A minibinder against a DNA-deoxyinosine glycosylase

The starting design was a helical minibinder of 94 residues that had no well-defined position on its target, a DNA-deoxyinosine glycosylase from Eubacteriales. All structures and binding outcomes described here came from computation rather than experiment.

Target sequence: MIYKGFLPFFDENSEILILGSFPSVISRETNFYYGNKQNRFWKVLAEAFGEPAPETIGEKQALLKNHKIALWDVVAECEITGSLDSTIKNYKVADITQVLDKANVKKIILNGGKAKEIFLKNYKYLSDSALFLPSTSPLNTRFDKTIWLNALKER

Starting binder sequence: QEELISSAKVAFLTVLDLAQELADEQEDEEAKARLAEVERLYEAGEYLAAMELAKEVFEGLGMSSEIKEYVEESVEAVSKAEEQGFGSDDFFFR

In silico complex, binder last:
Amino acid sequence: MIYKGFLPFFDENSEILILGSFPSVISRETNFYYGNKQNRFWKVLAEAFGEPAPETIGEKQALLKNHKIALWDVVAECEITGSLDSTIKNYKVADITQVLDKANVKKIILNGGKAKEIFLKNYKYLSDSALFLPSTSPLNTRFDKTIWLNALKER
Amino acid sequence: QEELISSAKVAFLTVLDLAQELADEQEDEEAKARLAEVERLYEAGEYLAAMELAKEVFEGLGMSSEIKEYVEESVEAVSKAEEQGFGSDDFFFR
Repeated sequence: MIYKGFLPFFDENSEILILGSFPSVISRETNFYYGNKQNRFWKVLAEAFGEPAPETIGEKQALLKNHKIALWDVVAECEITGSLDSTIKNYKVADITQVLDKANVKKIILNGGKAKEIFLKNYKYLSDSALFLPSTSPLNTRFDKTIWLNALKER
Repeated sequence: QEELISSAKVAFLTVLDLAQELADEQEDEEAKARLAEVERLYEAGEYLAAMELAKEVFEGLGMSSEIKEYVEESVEAVSKAEEQGFGSDDFFFR
């Protein structure tokens, strides 16, 4: 069965594009990025900008807009079993130039190894603008929030 | 009532996501196959069967204390919904 990911969340003011691999089961069920409450993404994003962690989709969207953050995934649609990134097959790569052509993105952040892998296969020519960061998954026992905080605050 | 069912769904999906990532990291093909069956049951609307199978897989994966807390909350939420006479279909629709 082919599943479709989210459309990109961005506007013409976006300066940082953050790319995951494909939405997890819970993100698809709750209709927004990083829906698993144990994922560190929203907490580290909020901390980078000195704001309380957002709880509602509206609060998450406001945090992104206020700090010029765009979100998407490198896979636009695929066959996948659950949230098992290793089972992604028959996939379409997201055309990230849709965002890059409409916003002045200065920095691309890849969240996790699967996103990095697919990005490098299809967008290696953009690598000079890209940072490959440790996954925000709670299972990443080597997560160092300082790396994320520096990447988000730089400049 | 609707809040209880919605909370149970979020707790279950939270733990399912974590279990799937853990099975991938461990390259545990048996756990991956059982988690694929959990998802099939979930998509078919057989939520209590999905939860019971998932609980077995989570225990087999040796989940951390953080994950154990979410498993326990998920099981408790399903049990409460079942006690109130809601079928498996009602558990995750509302």

Each trial made changes to the parent sequence, meaning the best binder up to that point, and was judged against it.

In the first trial, the binder carrying D17N/Y42R showed a predicted loss of affinity relative to the starting design. The changes removed a negative charge from helix 1 and replaced an aromatic ring in helix 2 with a positive side chain. Neither binder could be placed reliably, so no contact explained the loss, and both changes were dropped.

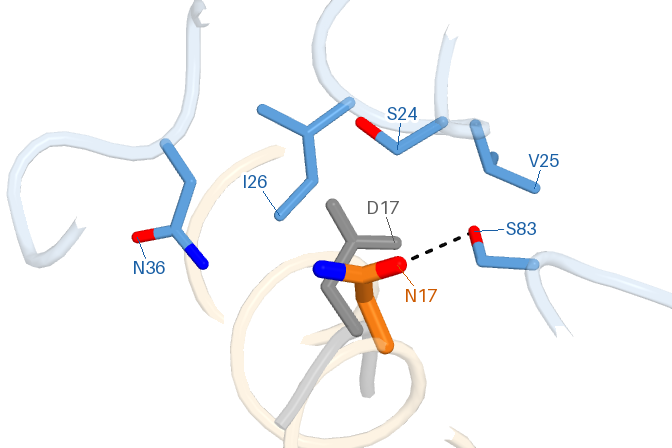
D17N near target Ser24, Val25, Ile26, Asn36 and Ser83, with the old side chain gray, the new one orange and target residues blue. Here and below, any dashes link polar atoms that lie close in one sampled model; the text counts only contacts that most of the models share.

The complex formed with the A36G/E43F binder was predicted to be looser than that with the parent sequence. Its geometry remained uncertain. Both changes lay in helix 2, which the flexible glycine may have destabilized, although its effect could not be separated from that of the phenylalanine. Neither was kept.

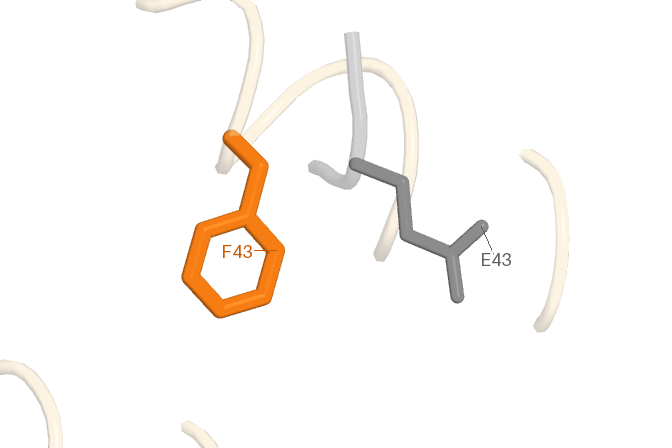
E43F, with the old binder laid onto the new pose and no target residue close enough to draw.

The K9R/E39D variant was expected to bind less avidly than the parent sequence. Both changes preserved charge, giving helix 1 a broader basic group and helix 2 a shorter acid. With no dependable interface to inspect, the cause was unclear, and the variant was set aside.

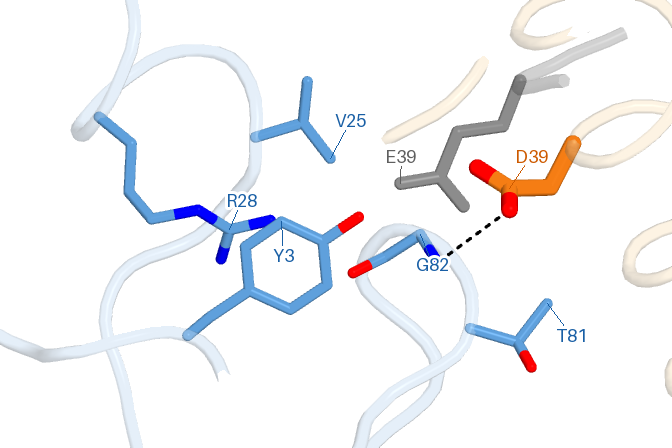
E39D with target Tyr3, Val25, Arg28, Thr81 and Gly82.

The Q20H/M51F variant was predicted to bind less strongly than the parent sequence. Rings replaced flexible side chains in helices 1 and 3, but the binder still lacked a settled position, leaving the result unexplained. The parent sequence was retained.

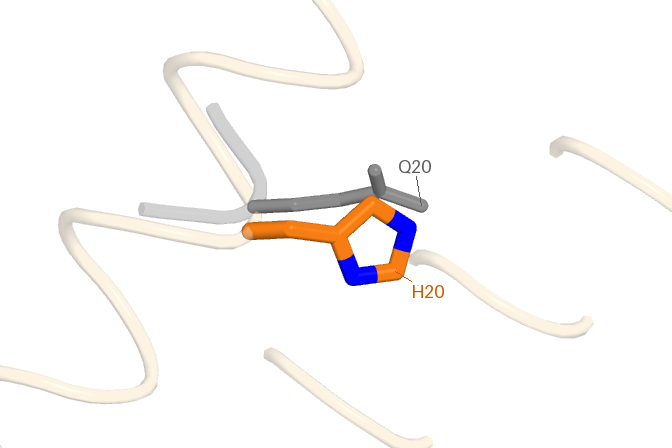
Q20H, with the old binder superposed on the new pose and no target residue within drawing range.

When K9E/E21D was introduced, predicted binding declined. These changes reversed one charge on helix 1 and shortened one of its acidic side chains. Again there were no trustworthy contacts to compare, and neither change went forward.

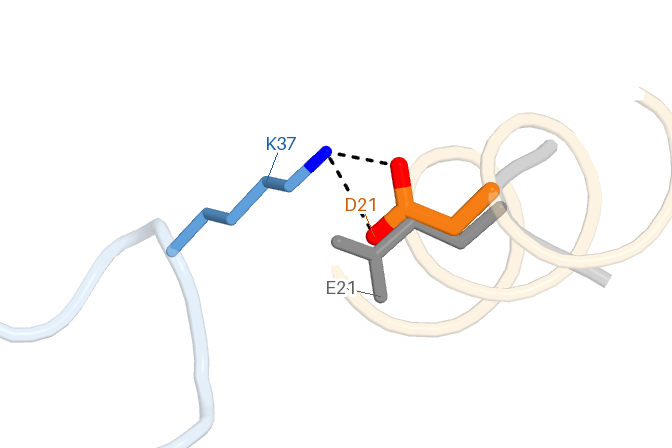
E21D and target Lys37, with the old binder laid onto the new pose.

Compared with the parent sequence, the binder carrying L18M/S64P showed a large gain in predicted affinity. A well-defined complex appeared. Binder Met18, in helix 1, lay against target Gln38, Pro138 and Leu139, while binder Pro64, in the loop before helix 4, rested on target Leu139 and Thr141. Both new side chains thus met the same loop of the target. Methionine is longer and more pliable than leucine and may have fitted this largely nonpolar patch better; proline offered a nonpolar ring and may also have stiffened the binder's loop. The credit could not be divided between them, and both entered the parent sequence.

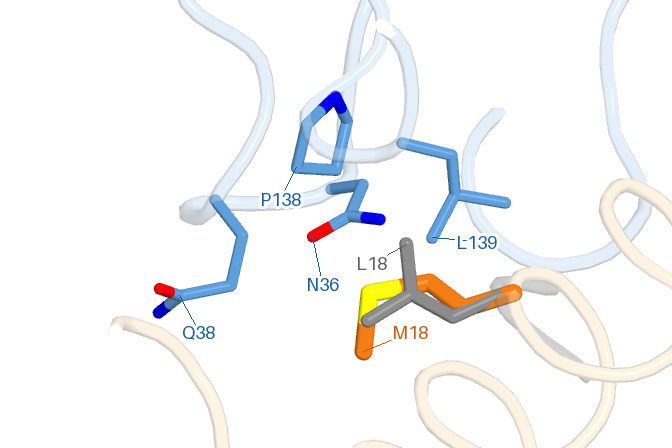
L18M with target Asn36, Gln38, Pro138 and Leu139.

The complex with the binder bearing Q1S/I67L was expected to be tighter than that with the new parent sequence. In helix 4, binder Ile67 had touched target Gln38, whereas Leu67 reached both Gln38 and Pro138. Moving the branch of the side chain farther from the backbone may have improved the fit, and leucine also suits a helix better. Elsewhere, binder Asp17 gained contact with target Val25. Position 1 made no lasting contact in either form, so I67L was the more plausible contributor, though it was not tested alone. Both changes were kept.

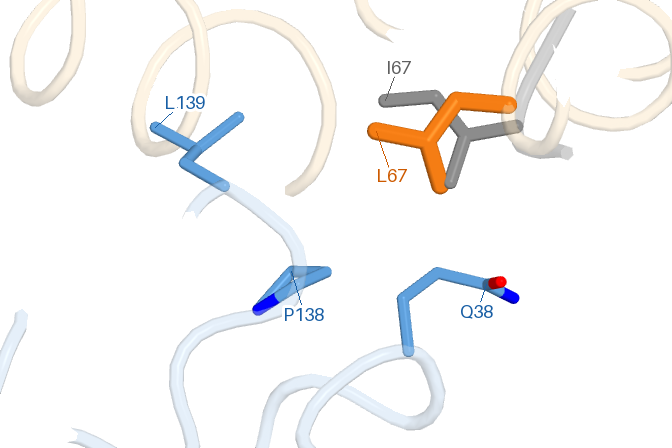
I67L with target Gln38, Pro138 and Leu139.

The M18I/F58L variant was predicted to bind far less avidly than the parent sequence. Binder Met18 had covered target Gln38, Pro138 and Leu139, and binder Phe58, in helix 3, had also pressed against Leu139. After the changes, the binder could no longer be placed with confidence. The shorter side chains may have left target Leu139 poorly enclosed, though either change could have been responsible. Both were rejected.

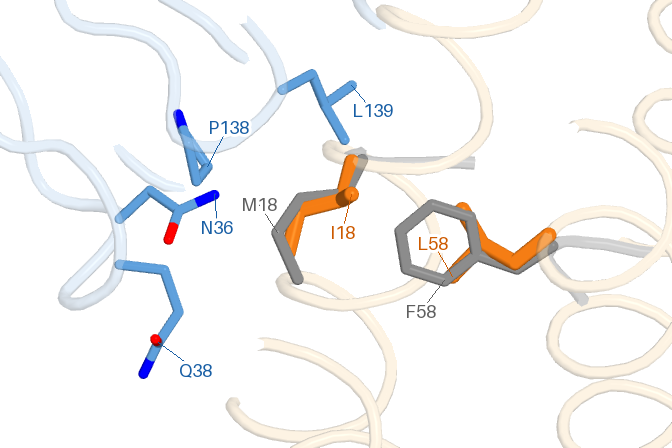
M18I/F58L with target Asn36, Gln38, Pro138 and Leu139.

The V10I/Q20R variant was predicted to bind more strongly than the parent sequence. In helix 1, binder Val10 had rested on target Ile26; the larger Ile10 lay against target Glu29 instead, and binder Thr14 took up contact with Ile26. Binder Gln20 had touched target Leu84 and hydrogen-bonded to the backbone of target Ser83, whereas Arg20 only grazed Leu84. Binder Lys9 also lost contact with target Glu29, and binder Asp17 lost both its packing against target Ile26 and its hydrogen bond to that residue's backbone. The helix may have settled more comfortably, but with these losses the contacts did not readily explain the gain. Both changes were carried forward.

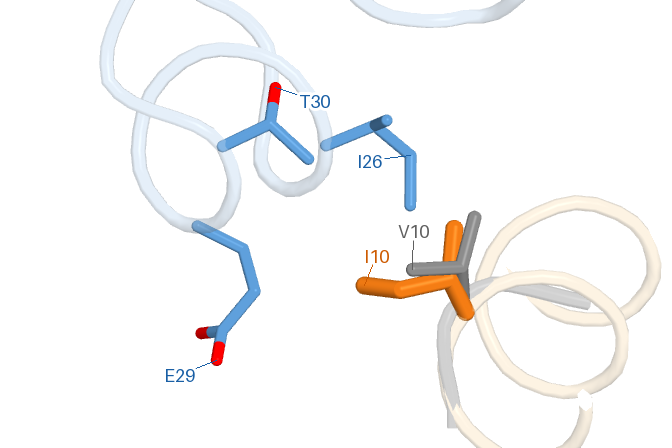
V10I with target Ile26, Glu29 and Thr30.

When E52L/E69D was introduced, predicted binding held about steady. Binder positions 52, in helix 3, and 69, in helix 4, made no persistent contact with the target before or after, which probably explained why removing one acid and shortening the other mattered little. The parent sequence stayed as it was.

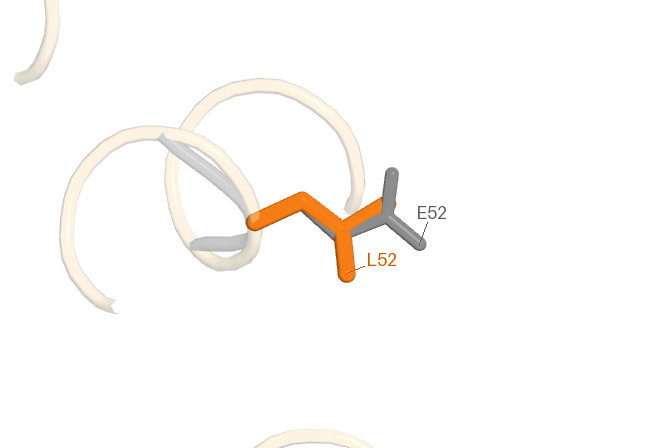
E52L, with no target residue near enough to be drawn.

Relative to the parent sequence, the binder carrying S65P/Y70F showed a loss of computed affinity. Both changes lay in helix 4. Binder Phe70 still met target Gln38, as Tyr70 had, and position 65 had no stable target contact in either form, so the contacts gave no clear reason. The missing hydroxyl, or the constraint of a second proline beside binder Pro64, may have mattered. Neither change was adopted.

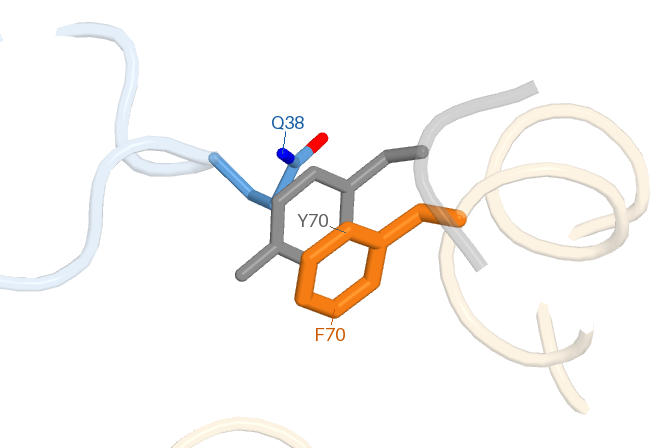
Y70F beside target Gln38.

The complex with the E43D/Y70F binder was predicted to be much looser than that with the parent sequence. Binder Glu43, in helix 2, had not engaged the target, while Tyr70 had lain on target Gln38, and the variant had no reliable placement at all. This cast suspicion on Y70F, although the shorter acid could have acted through the binder's fold. The pair was discarded.

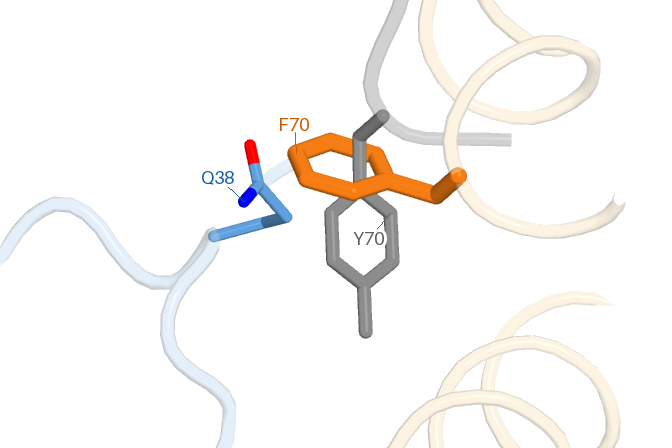
Y70F and target Gln38, with the E43D/Y70F variant laid onto the earlier design's pose.

The Y70F/G87D variant was expected to bind far less avidly than the parent sequence. It too lost a defined position on the target. Binder Gly87 had sat in a loop without steady target contact, so the only direct interaction altered was that of binder Tyr70 with target Gln38. Replacing a glycine can, however, restrict a loop. Neither change was retained.

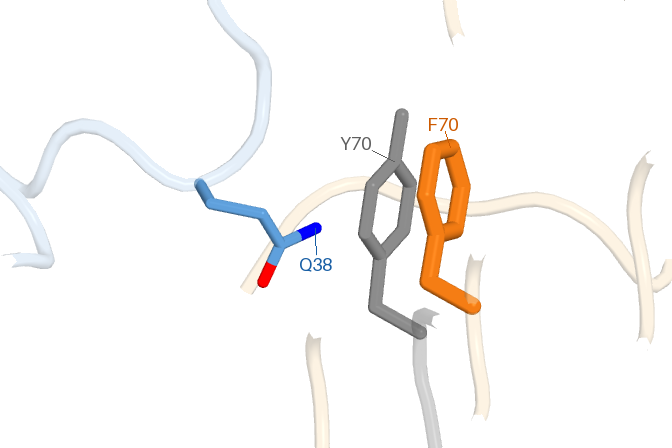
Y70F and target Gln38, with the Y70F/G87D variant superposed on the earlier design's pose.

The A36E/Y70F variant was predicted to bind much less strongly than the parent sequence. Binder Ala36, in helix 2, had made no lasting target contact, yet the modelled complex became uncertain, and the variant was dropped. Y70F had now accompanied a decline with four different partners. This suggested that the tyrosine hydroxyl mattered beside the polar target Gln38, although no hydrogen bond was seen there and Y70F was never tested alone.

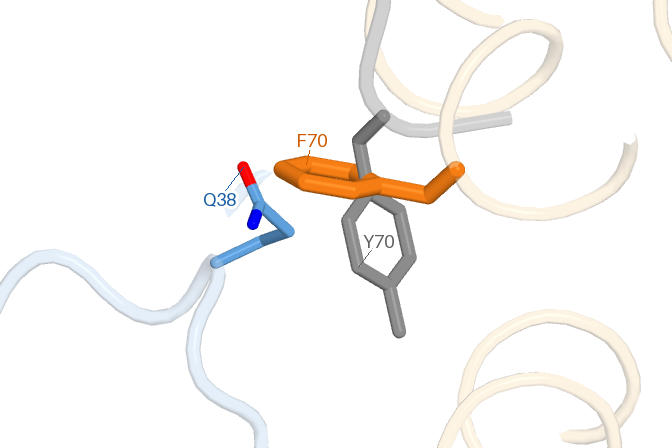
Y70F and target Gln38, with the A36E/Y70F variant overlaid on the earlier design's pose.

When D17N/E66D was introduced, predicted binding declined sharply. Binder Asp17, in helix 1, had hydrogen-bonded to target Ser83; Asn17 lay against target Val25 instead. Binder Glu66, in helix 4, had formed a salt bridge with target Arg40, which Asp66 scarcely reached, presumably because it was one methylene shorter. A new contact between binder Leu22 and target Leu139 evidently did not compensate. Either polar loss could have dominated, and the parent sequence stood.

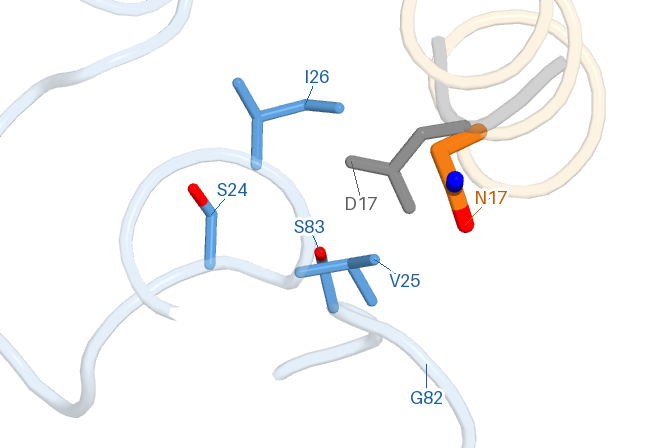
D17N with target Ser24, Val25, Ile26, Gly82 and Ser83.

In comparison to the parent sequence, the binder carrying P64D/L67Y showed a large loss of predicted affinity. In the binder's loop, Asp64 gave up the contacts that proline had made with target Leu139 and Thr141. Binder Tyr67 still touched target Gln38 but exchanged packing against target Pro138 for a hydrogen bond to its backbone, and binder Glu21 gained a hydrogen bond to target Ser137. Meanwhile, binder Thr14, Glu66 and Tyr70 lost their interactions with target Ile26, Arg40 and Gln38, respectively. A charge beside the nonpolar patch, a bulky ring within it, or both may have shifted the binder. The changes were rejected.

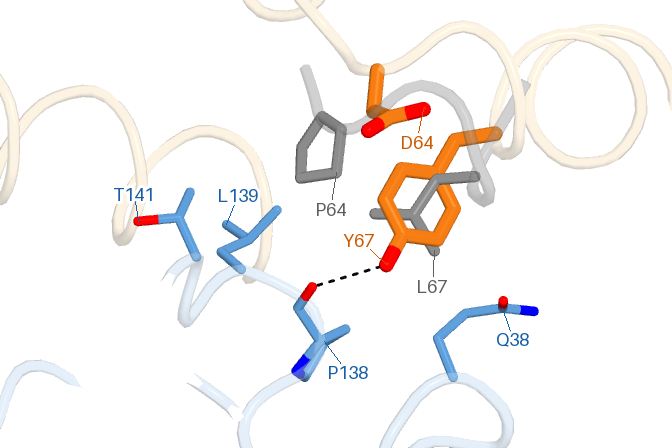
P64D/L67Y with target Gln38, Pro138, Leu139 and Thr141.

The complex with the binder bearing D17A/E73S was expected to be far looser than that with the parent sequence. Its arrangement was no longer well defined. Alanine could not supply the side-chain hydrogen bonding of binder Asp17, which had been bonded to target Ser83, whereas binder Glu73, in helix 4, had had no regular target partner. Position 17 was therefore the likelier cause, though unproven. Neither change was kept.

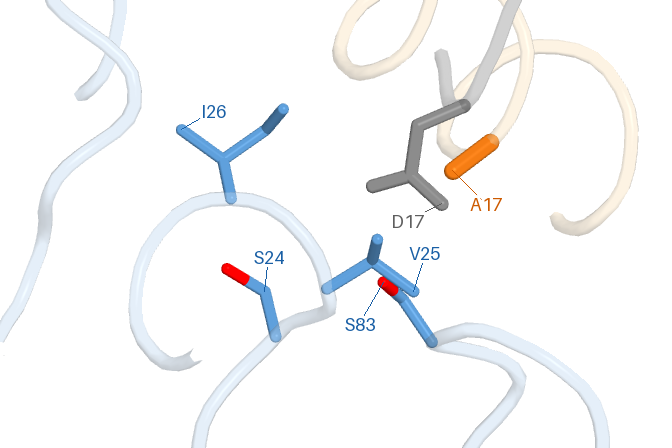
D17A with target Ser24, Val25, Ile26 and Ser83, the variant being laid onto the earlier design's pose.

The T14Y/F92N variant was predicted to bind much less avidly than the parent sequence. In helix 1, binder Tyr14 kept threonine's contact with target Ile26, reached target Asn36, and hydrogen-bonded to the backbone of target Gly35 and Lys37. However, binder Met18 lost contact with target Pro138, suggesting that the large ring disturbed neighboring packing. Loop position 92 had no steady target contact in either form, although losing its phenylalanine could have affected the binder's fold. The variant was set aside.

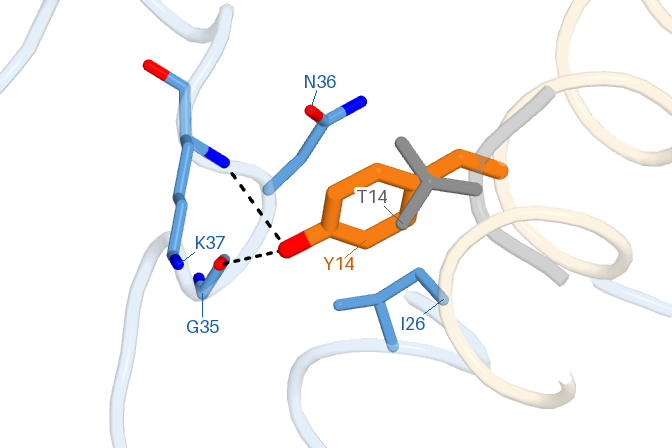
T14Y with target Ile26, Gly35, Asn36 and Lys37.

The best design overall carried Q1S/V10I/L18M/Q20R/S64P/I67L. It had a confidently modelled interface and was predicted to bind far better than the starting design.

Final binder sequence: SEELISSAKIAFLTVLDMARELADEQEDEEAKARLAEVERLYEAGEYLAAMELAKEVFEGLGMPSELKEYVEESVEAVSKAEEQGFGSDDFFFR

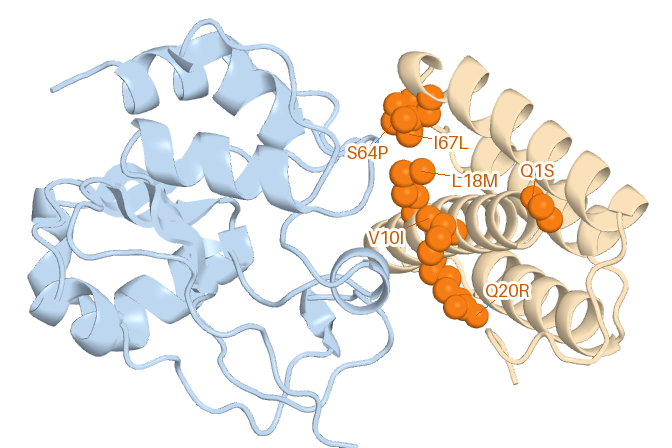
The whole final complex, with the target pale blue, the binder pale orange and side chains that differ from the start as orange spheres.

The predictions favored a binder that surrounded target Pro138 and Leu139 with nonpolar side chains: a flexible methionine at position 18, phenylalanine at 58, proline at 64 and leucine at 67. Around this center they favored tyrosine at 70 against target Gln38, a glutamate at 66 long enough to pair with target Arg40, and aspartate at 17 to hydrogen-bond with target Ser83. Helix 1 completed the interface, with binder Ile10 and Leu13 on target Glu29, the small Thr14 on target Ile26, Glu21 on target Leu84 and Leu139, and Asp24 touching target Leu84 while hydrogen-bonding to target Ser86.

Because the changes came in pairs, the preference at each position remained an inference. Within that limit, the predictions argued against shorter side chains at binder positions 18, 58 and 66, a charge at 64, removing the acid at 17 or the hydroxyl at 70, and placing large rings at 14 or 67. They favored preserving the close fit around the target's nonpolar loop over adding hydrogen bonds at its expense.